The target is an ArsR family DNA-binding transcriptional regulator from Pseudomonadota.

Target sequence: MESIAVVNALSALAHATRLEVFRCLVRAGEGGLAAGDLAQRLDVSPSTLSHHLAQLEHAHIVTATRQSRHIFYAVNFAQVRGLLGYLIEDCCEGAPALCGFTRITTGESCHAD

Starting minibinder: GDDDDDDDDDDEERLKLMFEAVAVIFLAFFDEDEELDLEELKRVLKALARILSEQFPGDAELIEEAIDEVWEEAKKRS

The predicted pose of the binder on its target:
Amino acid sequence: MESIAVVNALSALAHATRLEVFRCLVRAGEGGLAAGDLAQRLDVSPSTLSHHLAQLEHAHIVTATRQSRHIFYAVNFAQVRGLLGYLIEDCCEGAPALCGFTRITTGESCHAD
Amino acid sequence: GDDDDDDDDDDEERLKLMFEAVAVIFLAFFDEDEELDLEELKRVLKALARILSEQFPGDAELIEEAIDEVWEEAKKRS
């Protein structure tokens, strides 16, 4: 992952509404939330939320799944883990285990609990 | 004659939100019962600060303030 990609992804999160969307989806876990639930929780119009979700999806921060007439959004944990792993690697000069974050920086699929 | 306070304040807020976003990501991989490793969080925030300082060299004080603010919020969880 390149530094410009990390900055671009964090810039997608650097908006008050988009960060709150992300917080809600982190707490919801792998199941995510329907777009309607997100709009209600954040007290934003569906069109405004759709714009913000599109920005997060374009940056690969979230994924969208269609289920009938509803769209569910969930955090893309592989991408988010890669972002954190890049920052950890930079601060530890390519030795993430020395920073104590080995469970985040493996680069493989997340372990199921 | 345009508004004076629009874009400059947005840059400061955007920087703070970038650091807050990193803190949110960091916390997403910790259980609620785990002690937060504040030293590692601070190191991750400093890594982002290095990247941003190359792009915004005049904002060092704002970057330091953003780190302090995010770190104080993280301490409330530990």
């Amino acid at each position: 992952m390149e530094s410009i990609a990390v900055v671009n992804a964090l810039s997608a999160l650097a908006h008050a509404t988009r960060l709150e969307v992300f917080r809600c989806l982190v707490r919801a876990g792998e199941g995510g939330l329907a777009a309607g639930d997100l709009a209600q929780r954040l007290d934003v119009s569906p069109s405004t939320l759709s714009h913000h979700l599109a920005q997060l999806e374009h940056a690969h921060i979230v994924t969208a799944t269609r289920q009938s007439r509803h769209i569910f959004y969930a955090v893309n944990f592989a991408q988010v883990r890669g972002l954190l792993g890049y920052l950890i690697e930079d601060c530890c000069e390519g030795a993430p285990a020395l920073c104590g974050f080995t469970r985040i920086t493996t680069g493989e699929s997340c372990h199921a609990d | 004659g345009d508004d004076d306070d629009d874009d400059d304040d947005d840059d400061e807020e955007r920087l703070k939100l970038m650091f807050e976003a990193v803190a949110v990501i960091f916390l997403a991989f910790f259980d609620e019962d785990e002690e937060l490793d504040l030293e590692e969080l601070k190191r991750v925030l400093k890594a982002l600060a290095r990247i941003l300082s190359e792009q915004f060299p005049g904002d060092a004080e704002l970057i330091e303030e953003a780190i302090d603010e995010v770190w104080e919020e993280a301490k409330k969880r530990s």

Every structure and binding outcome here is a computer prediction, not a laboratory measurement.

## Design 1

Is it deleterious to binding to give the binder leucine in place of Val44 and alanine in place of Ile51?

Prediction: Yes, deleterious. On the binder's second helix, position 44 trades target Leu84 for Ile88, while the shorter Ala51 loses target Tyr86. Either could be responsible. The starting binder remains the template, the best design so far and the base for new edits.

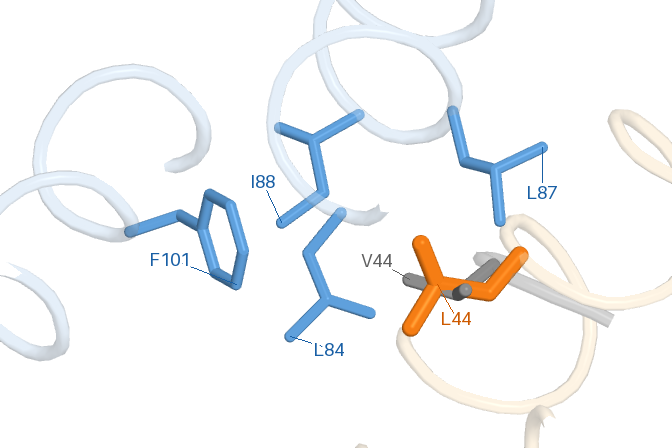
Leucine in place of Val44 near target Leu84, Leu87 and Ile88, with the old side chain gray, the new orange and target residues blue. Dashes in these pictures mark polar contacts in a single prediction; only those that persist from model to model count as bonds in the text.

## Design 2

Is binding lost with arginine in place of Ala21, methionine in place of Phe26 and alanine in place of Val44?

Prediction: Yes, it declines sharply, and the binder cannot be placed reliably. Ala21, on the first helix, sits against target Leu13, where a long, charged arginine probably cannot fit.

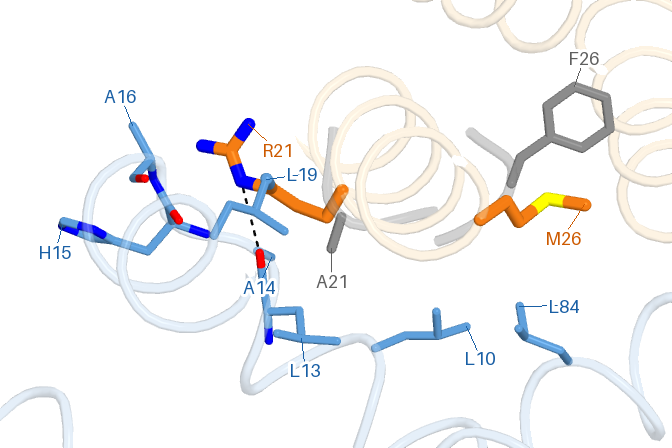
Arginine at 21 and methionine at 26, with target Leu13 and Leu84.

## Design 3

Judge isoleucine in place of Phe26 with leucine in place of Glu34: does binding drop?

Prediction: Yes, it drops. Position 26 grazes target Leu84 either way, and loop position 34 makes no lasting contact. Binder Val44 loses target Leu84, but other contacts form, leaving the cause unclear.

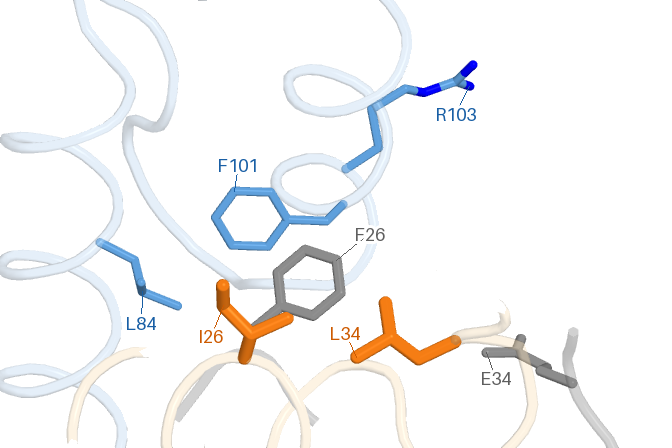
Isoleucine at 26 and leucine at 34, with target Leu84 and Phe101.

## Design 4

Stronger, weaker or unchanged: where does lysine in place of Ala47 with tyrosine in place of Gln55 belong?

Prediction: Stronger binder. Lys47 keeps target Leu87 and adds a salt bridge to Asp90. Where glutamine only brushes target Val7, tyrosine's larger side chain lies against Ser3, Ile4 and Val7, hydrogen bonding to Ser3 and the Ile4 backbone. Both edits plausibly help, and both enter the template.

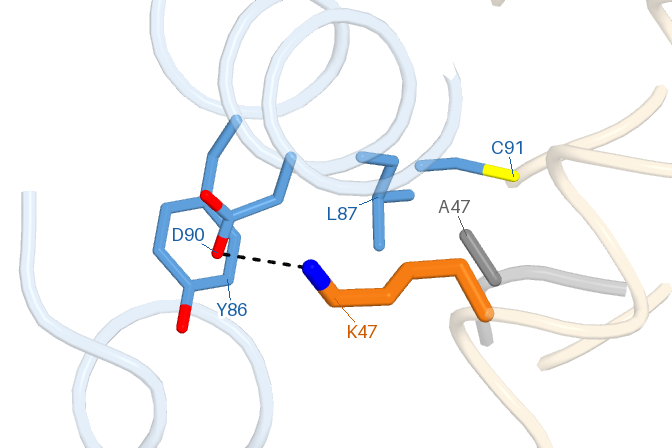
Lysine at 47, with target Leu87 and Asp90.

## Design 5

Are leucines in place of Phe30 and Glu40, plus alanine in place of Val44, deleterious?

Prediction: No, about neutral. Leu40 settles against target Ile88 and Phe101, but Ala44 gives up Ile88 and position 30 loses its faint touch on Phe101. Gains and losses may cancel, and the template stays.

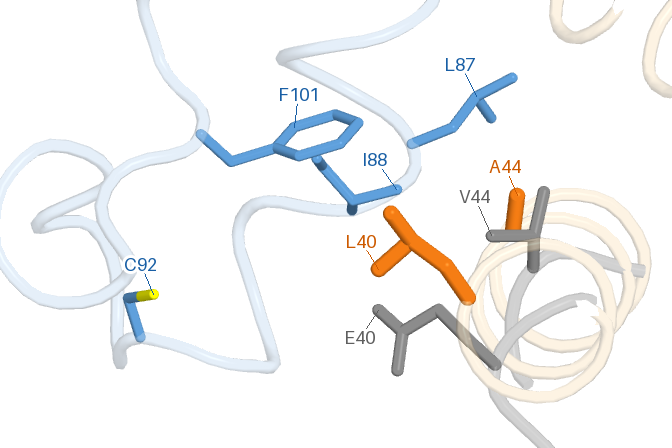
Leucine at 40 and alanine at 44, with target Leu87, Ile88 and Phe101.

## Design 6

Is binding lost with aspartate in place of Val24, serine in place of Lys46 and glycine in place of Leu48?

Prediction: No, it's gained. Asp24 keeps valine's contacts with target Phe22 and Arg23 and adds a salt bridge to that arginine, a likely source of the gain. Position 46 stays off the target, and Gly48 gives up target Leu10, which binder Leu52 now meets. All three edits carry forward.

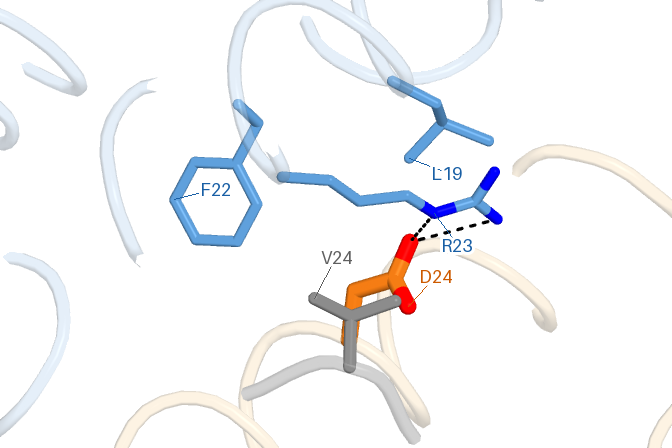
Aspartate at 24, with target Phe22 and Arg23.

## Design 7

Judge leucine in place of Glu40, alanine in place of Val44 and isoleucine in place of Ala74: does binding drop?

Prediction: No, it climbs, and all three join the template. Leucine seems a better match than glutamate for the oily target Ile88 and Phe101. Ala44 eases away from target Leu87 and Ile88, while position 74, on the third helix, lies outside the interface. Design 5 shares two of these edits, so the difference may involve keeping Phe30, adding Ile74 or the newer template.

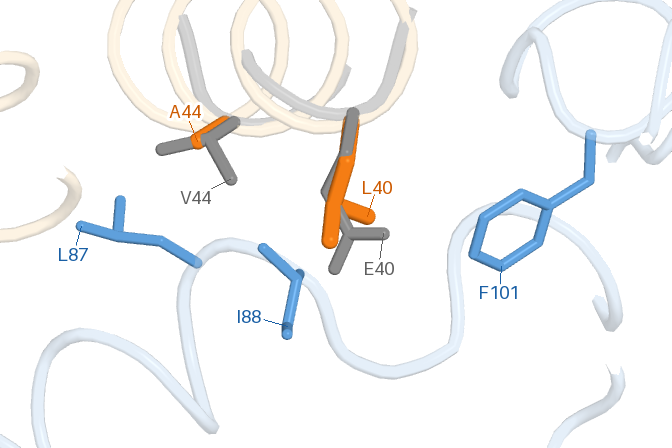
Leucine at 40 and alanine at 44 near target Ile88 and Phe101, with the old binder overlaid on the new pose.

## Design 8

How would you sort valine in place of Leu17, tyrosine in place of Phe26 and glutamate in place of Asp37: stronger, weaker or unchanged?

Prediction: Much weaker binder. Val17 keeps target Ala14 and His15 and adds Leu19, Tyr26 keeps target Leu84 and adds Phe101, and position 37 remains unengaged. These contacts do not explain the fall.

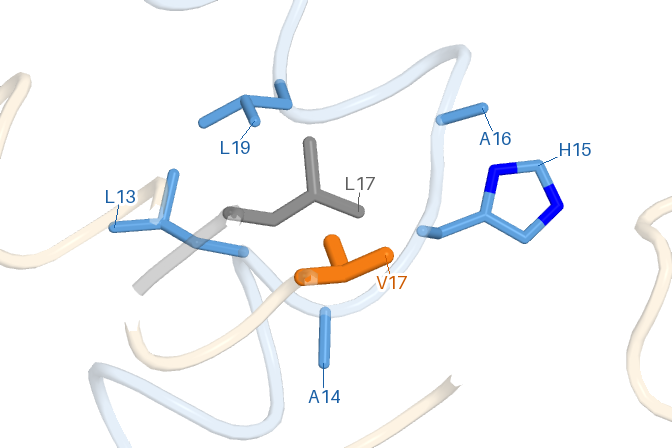
Valine at 17, with target Ala14, His15 and Leu19.

## Design 9

Are asparagine in place of Met18 and phenylalanine in place of Arg43 deleterious?

Prediction: Yes, severely. Met18 nestles against target Leu10 and Ser11, which the shorter, polar asparagine hardly reaches. That loss may outweigh Phe43's wider reach, which adds target Ile88 and Asp90 to Cys91.

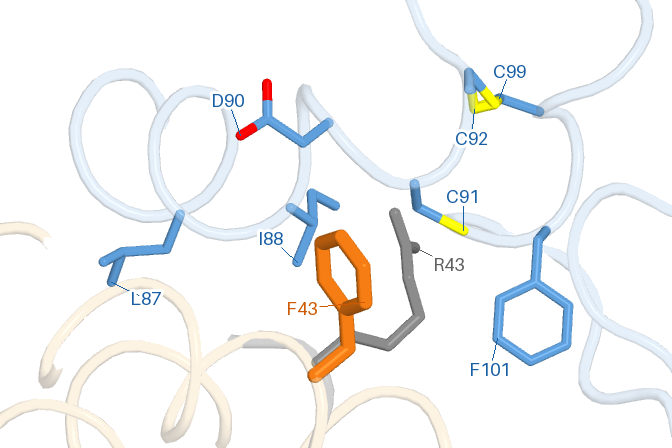
Phenylalanine at 43, with target Ile88, Asp90 and Cys91.

## Design 10

Is binding lost with glutamate in place of Arg14 and leucine in place of Glu39?

Prediction: Yes, it declines. Position 14 loses only a glancing contact with target Ser11, and position 39 has no steady partner. Extra negative charge beside the binder's acidic opening stretch might hurt, but the contacts reveal little.

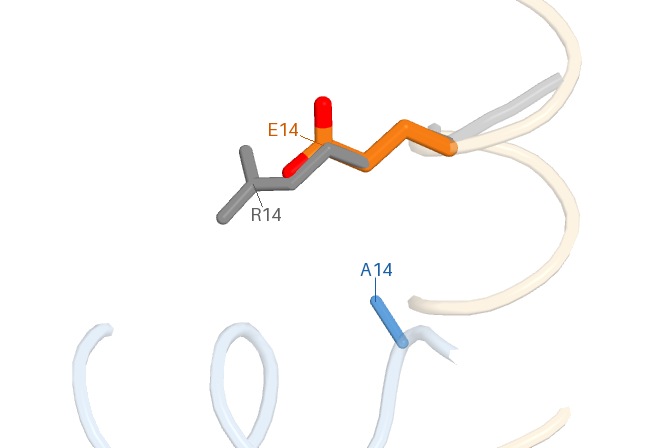
Glutamate at binder position 14 near target Ala14, with the old binder overlaid on the new pose.

## Design 11

Judge tryptophan in place of Ala28, asparagine in place of Ala44 and glutamine in place of Ile51: does binding drop?

Prediction: Yes, steeply, and no dependable complex emerges. Tryptophan may be too bulky for alanine's spot against target Val26. The other edits put polar amides where nonpolar side chains meet target Leu87, Ile88, Val6 and Tyr86.

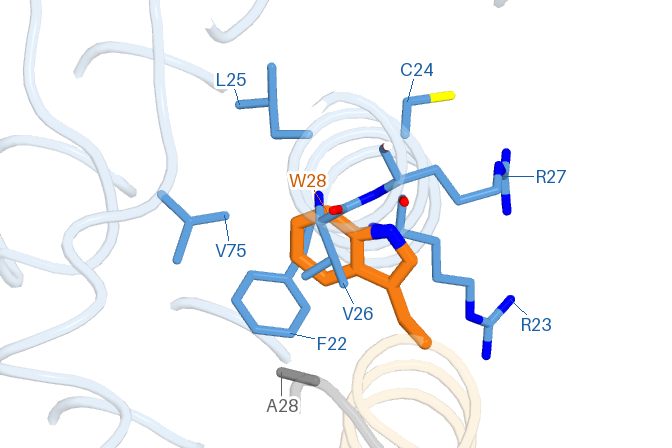
Tryptophan at 28 near target Val26, with the variant overlaid on the earlier pose.

## Design 12

Stronger, weaker or unchanged: what about glutamates in place of Asp24 and Ala28, with valine in place of Ile25?

Prediction: Much weaker binder. Glu24 keeps the salt bridge but loses target Phe22. The smaller Val25 picks up Phe22 but drops target Leu13 and Leu83, and Glu28 sets a charge against nonpolar target Val26. Each could contribute.

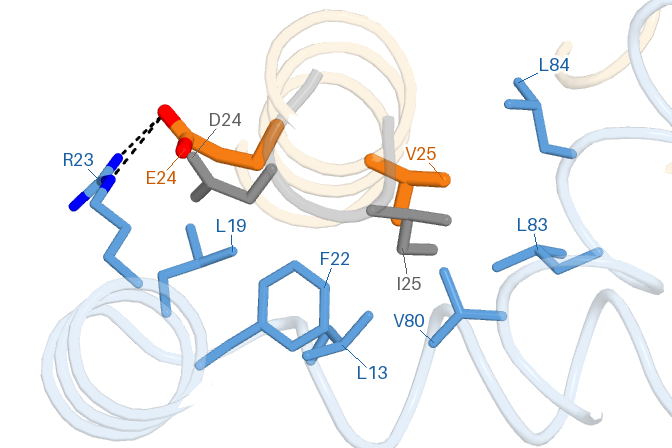
Valine at 25 and glutamate at 24, with target Leu13, Phe22, Arg23 and Leu83.

## Design 13

Are leucine in place of Met18, aspartate in place of Glu39 and lysine in place of Arg43 deleterious?

Prediction: Yes, strongly, conservative as they look. Lys43 retains target Cys91 and position 39 stays clear. Leu18, however, swaps target Ser11 for Ala14, and binder Ile51 loses target Ser3 and Val6. Branched leucine may seat less well than flexible methionine.

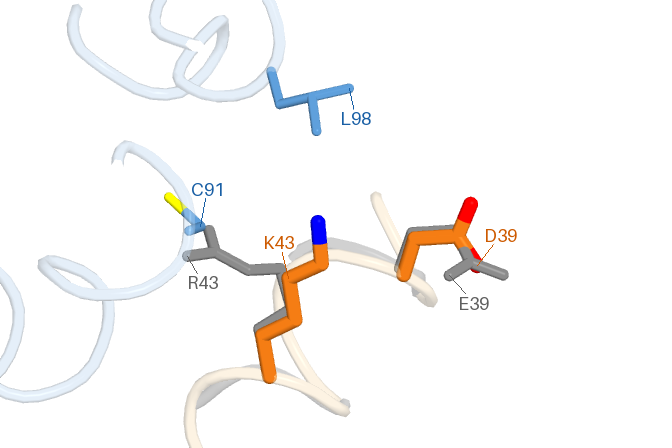
Lysine at 43 and aspartate at 39, with target Cys91 and Leu98 and the old binder overlaid on the new pose.

## Design 14

Is binding lost with glutamine in place of Ala28 and aspartate in place of Glu39?

Prediction: Yes, it declines. Gln28 reaches target Phe77 as well as Val26, but binder Ile25 loses target Leu13 and binder Ile51 loses target Val6. With Asp39 off the interface, added bulk at 28 is the likelier cause.

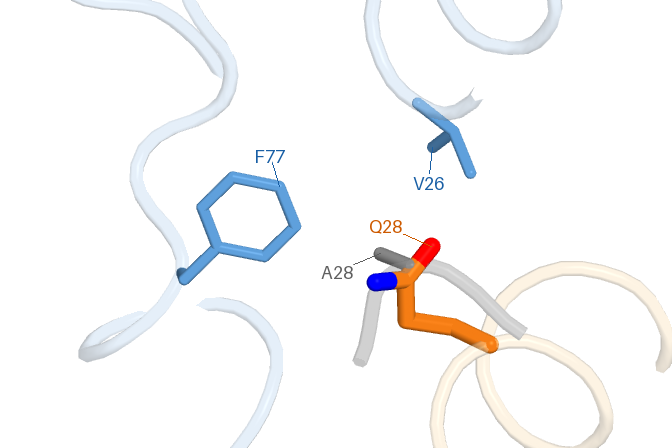
Glutamine at 28, with target Val26 and Phe77.

## Design 15

Judge phenylalanine in place of Leu17 with glutamine in place of Ala21: does binding drop?

Prediction: Yes, it plunges, and the binder's position becomes uncertain. Both edits enlarge side chains that lie against target Leu13, Ala14 or His15, suggesting crowding, as in design 2.

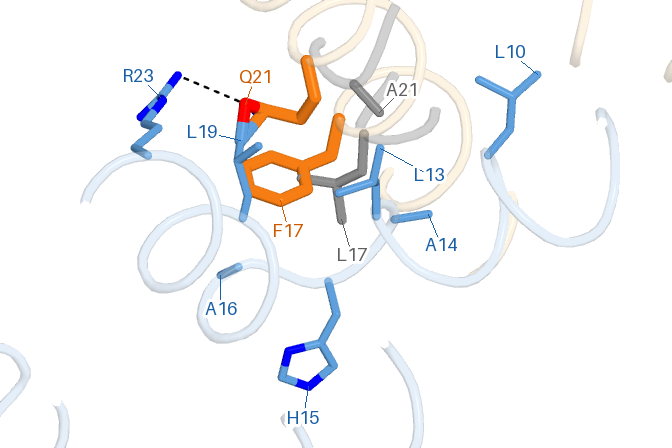
Phenylalanine at 17 and glutamine at 21, with target Leu13, Ala14 and His15.

## Design 16

Which bin fits glutamine in place of Ile25 with tryptophan in place of Tyr55: stronger, weaker or unchanged?

Prediction: Much weaker binder, without a trustworthy bound structure. Ile25 sits among target Leu13, Val80, Leu83 and Leu84, probably a poor home for a polar amide. Tryptophan also adds bulk and removes tyrosine's hydroxyl near target Ser3 and Ile4.

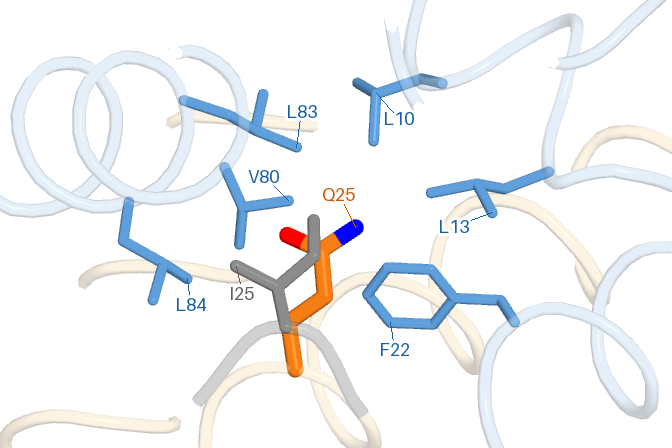
Glutamine at 25, with target Leu13, Val80, Leu83 and Leu84.

## Design 17

Are proline in place of Asp2 and arginine in place of Lys42 deleterious?

Prediction: No, they are advantageous, and both enter the template. Neither position, in the opening loop and second helix respectively, holds a target contact before or after. Binder Ile25 gains target Phe22, but how the edits help is unexplained.

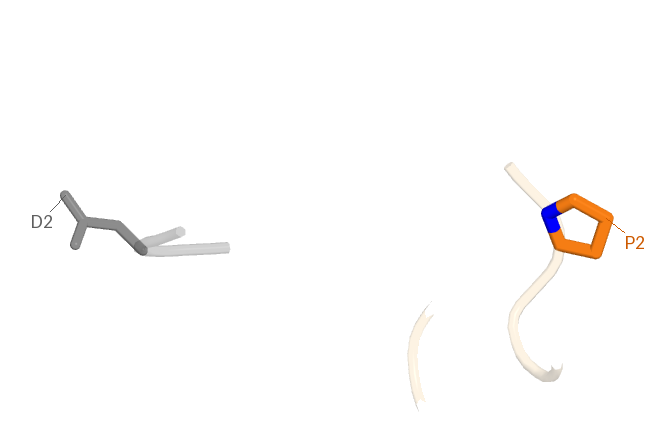
Proline at 2, with the old binder overlaid on the new pose and no target residue near enough to draw.

## Design 18

Is binding lost with tyrosine in place of Phe26, isoleucine in place of Phe29 and alanine in place of Trp71?

Prediction: Yes, it declines. Tyr26 keeps target Leu84, but Ile29 gives up an aromatic contact with target Phe77. Position 71 lies off the interface, though removing tryptophan could loosen the binder's own fold.

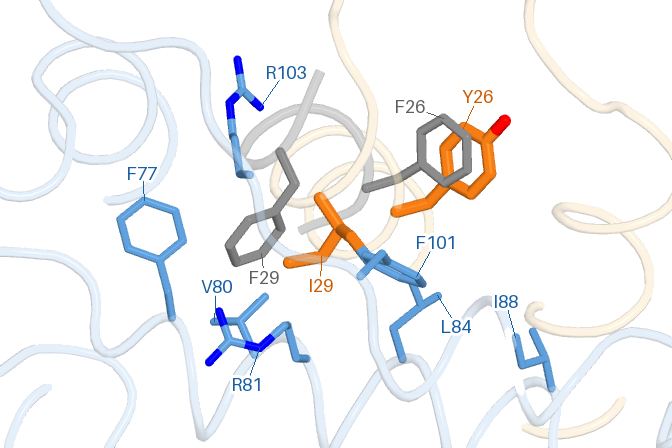
Isoleucine at 29 and tyrosine at 26, with target Phe77 and Leu84.

## What the predictions favor

Design 17 is the best overall, predicted to bind far better than the start. It also carries the edits of designs 4, 6 and 7.

Final sequence: GPDDDDDDDDDEERLKLMFEAVADIFLAFFDEDEELDLELLRRALSKGARILSEYFPGDAELIEEAIDEVWEEIKKRS

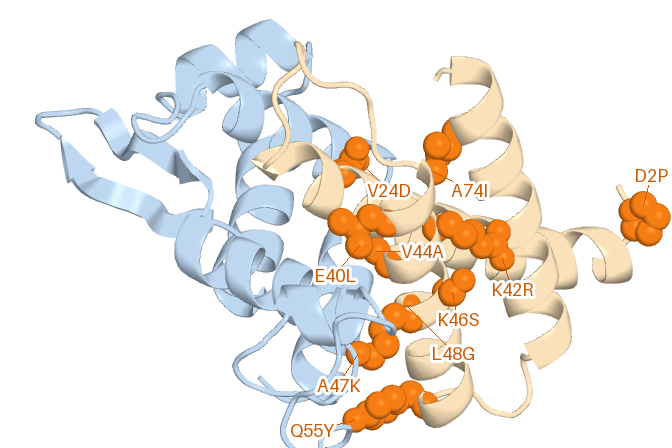
The final complex, with the target pale blue, the binder pale orange and side chains that differ from the start as orange spheres.

Because edits come in groups, lessons about single positions are inferences. On the binder's first helix, the predictions favor a nonpolar face: Leu17 against target Ala14 and His15, flexible Met18 against target Leu10, Ile25 among the target's leucines and aromatic Phe29 beside target Phe77. Small alanines suit positions 21 and 28, while acidic Glu20 and Asp24 pair with target Arg23.

On the second helix, they favor nonpolar Leu40 against target Ile88, Ile51 against target Val6 and Tyr86, and a hydrogen-bonding Tyr55 at target Ser3 and Ile4. Lys47 supplies a long polar arm, which in the final model bonds to the backbone of target Tyr86.

The predictions argue against bulk at 21 or 28, smaller or polar side chains at 25 or 51, and replacing Leu17, Met18 or Phe26, even with something similar.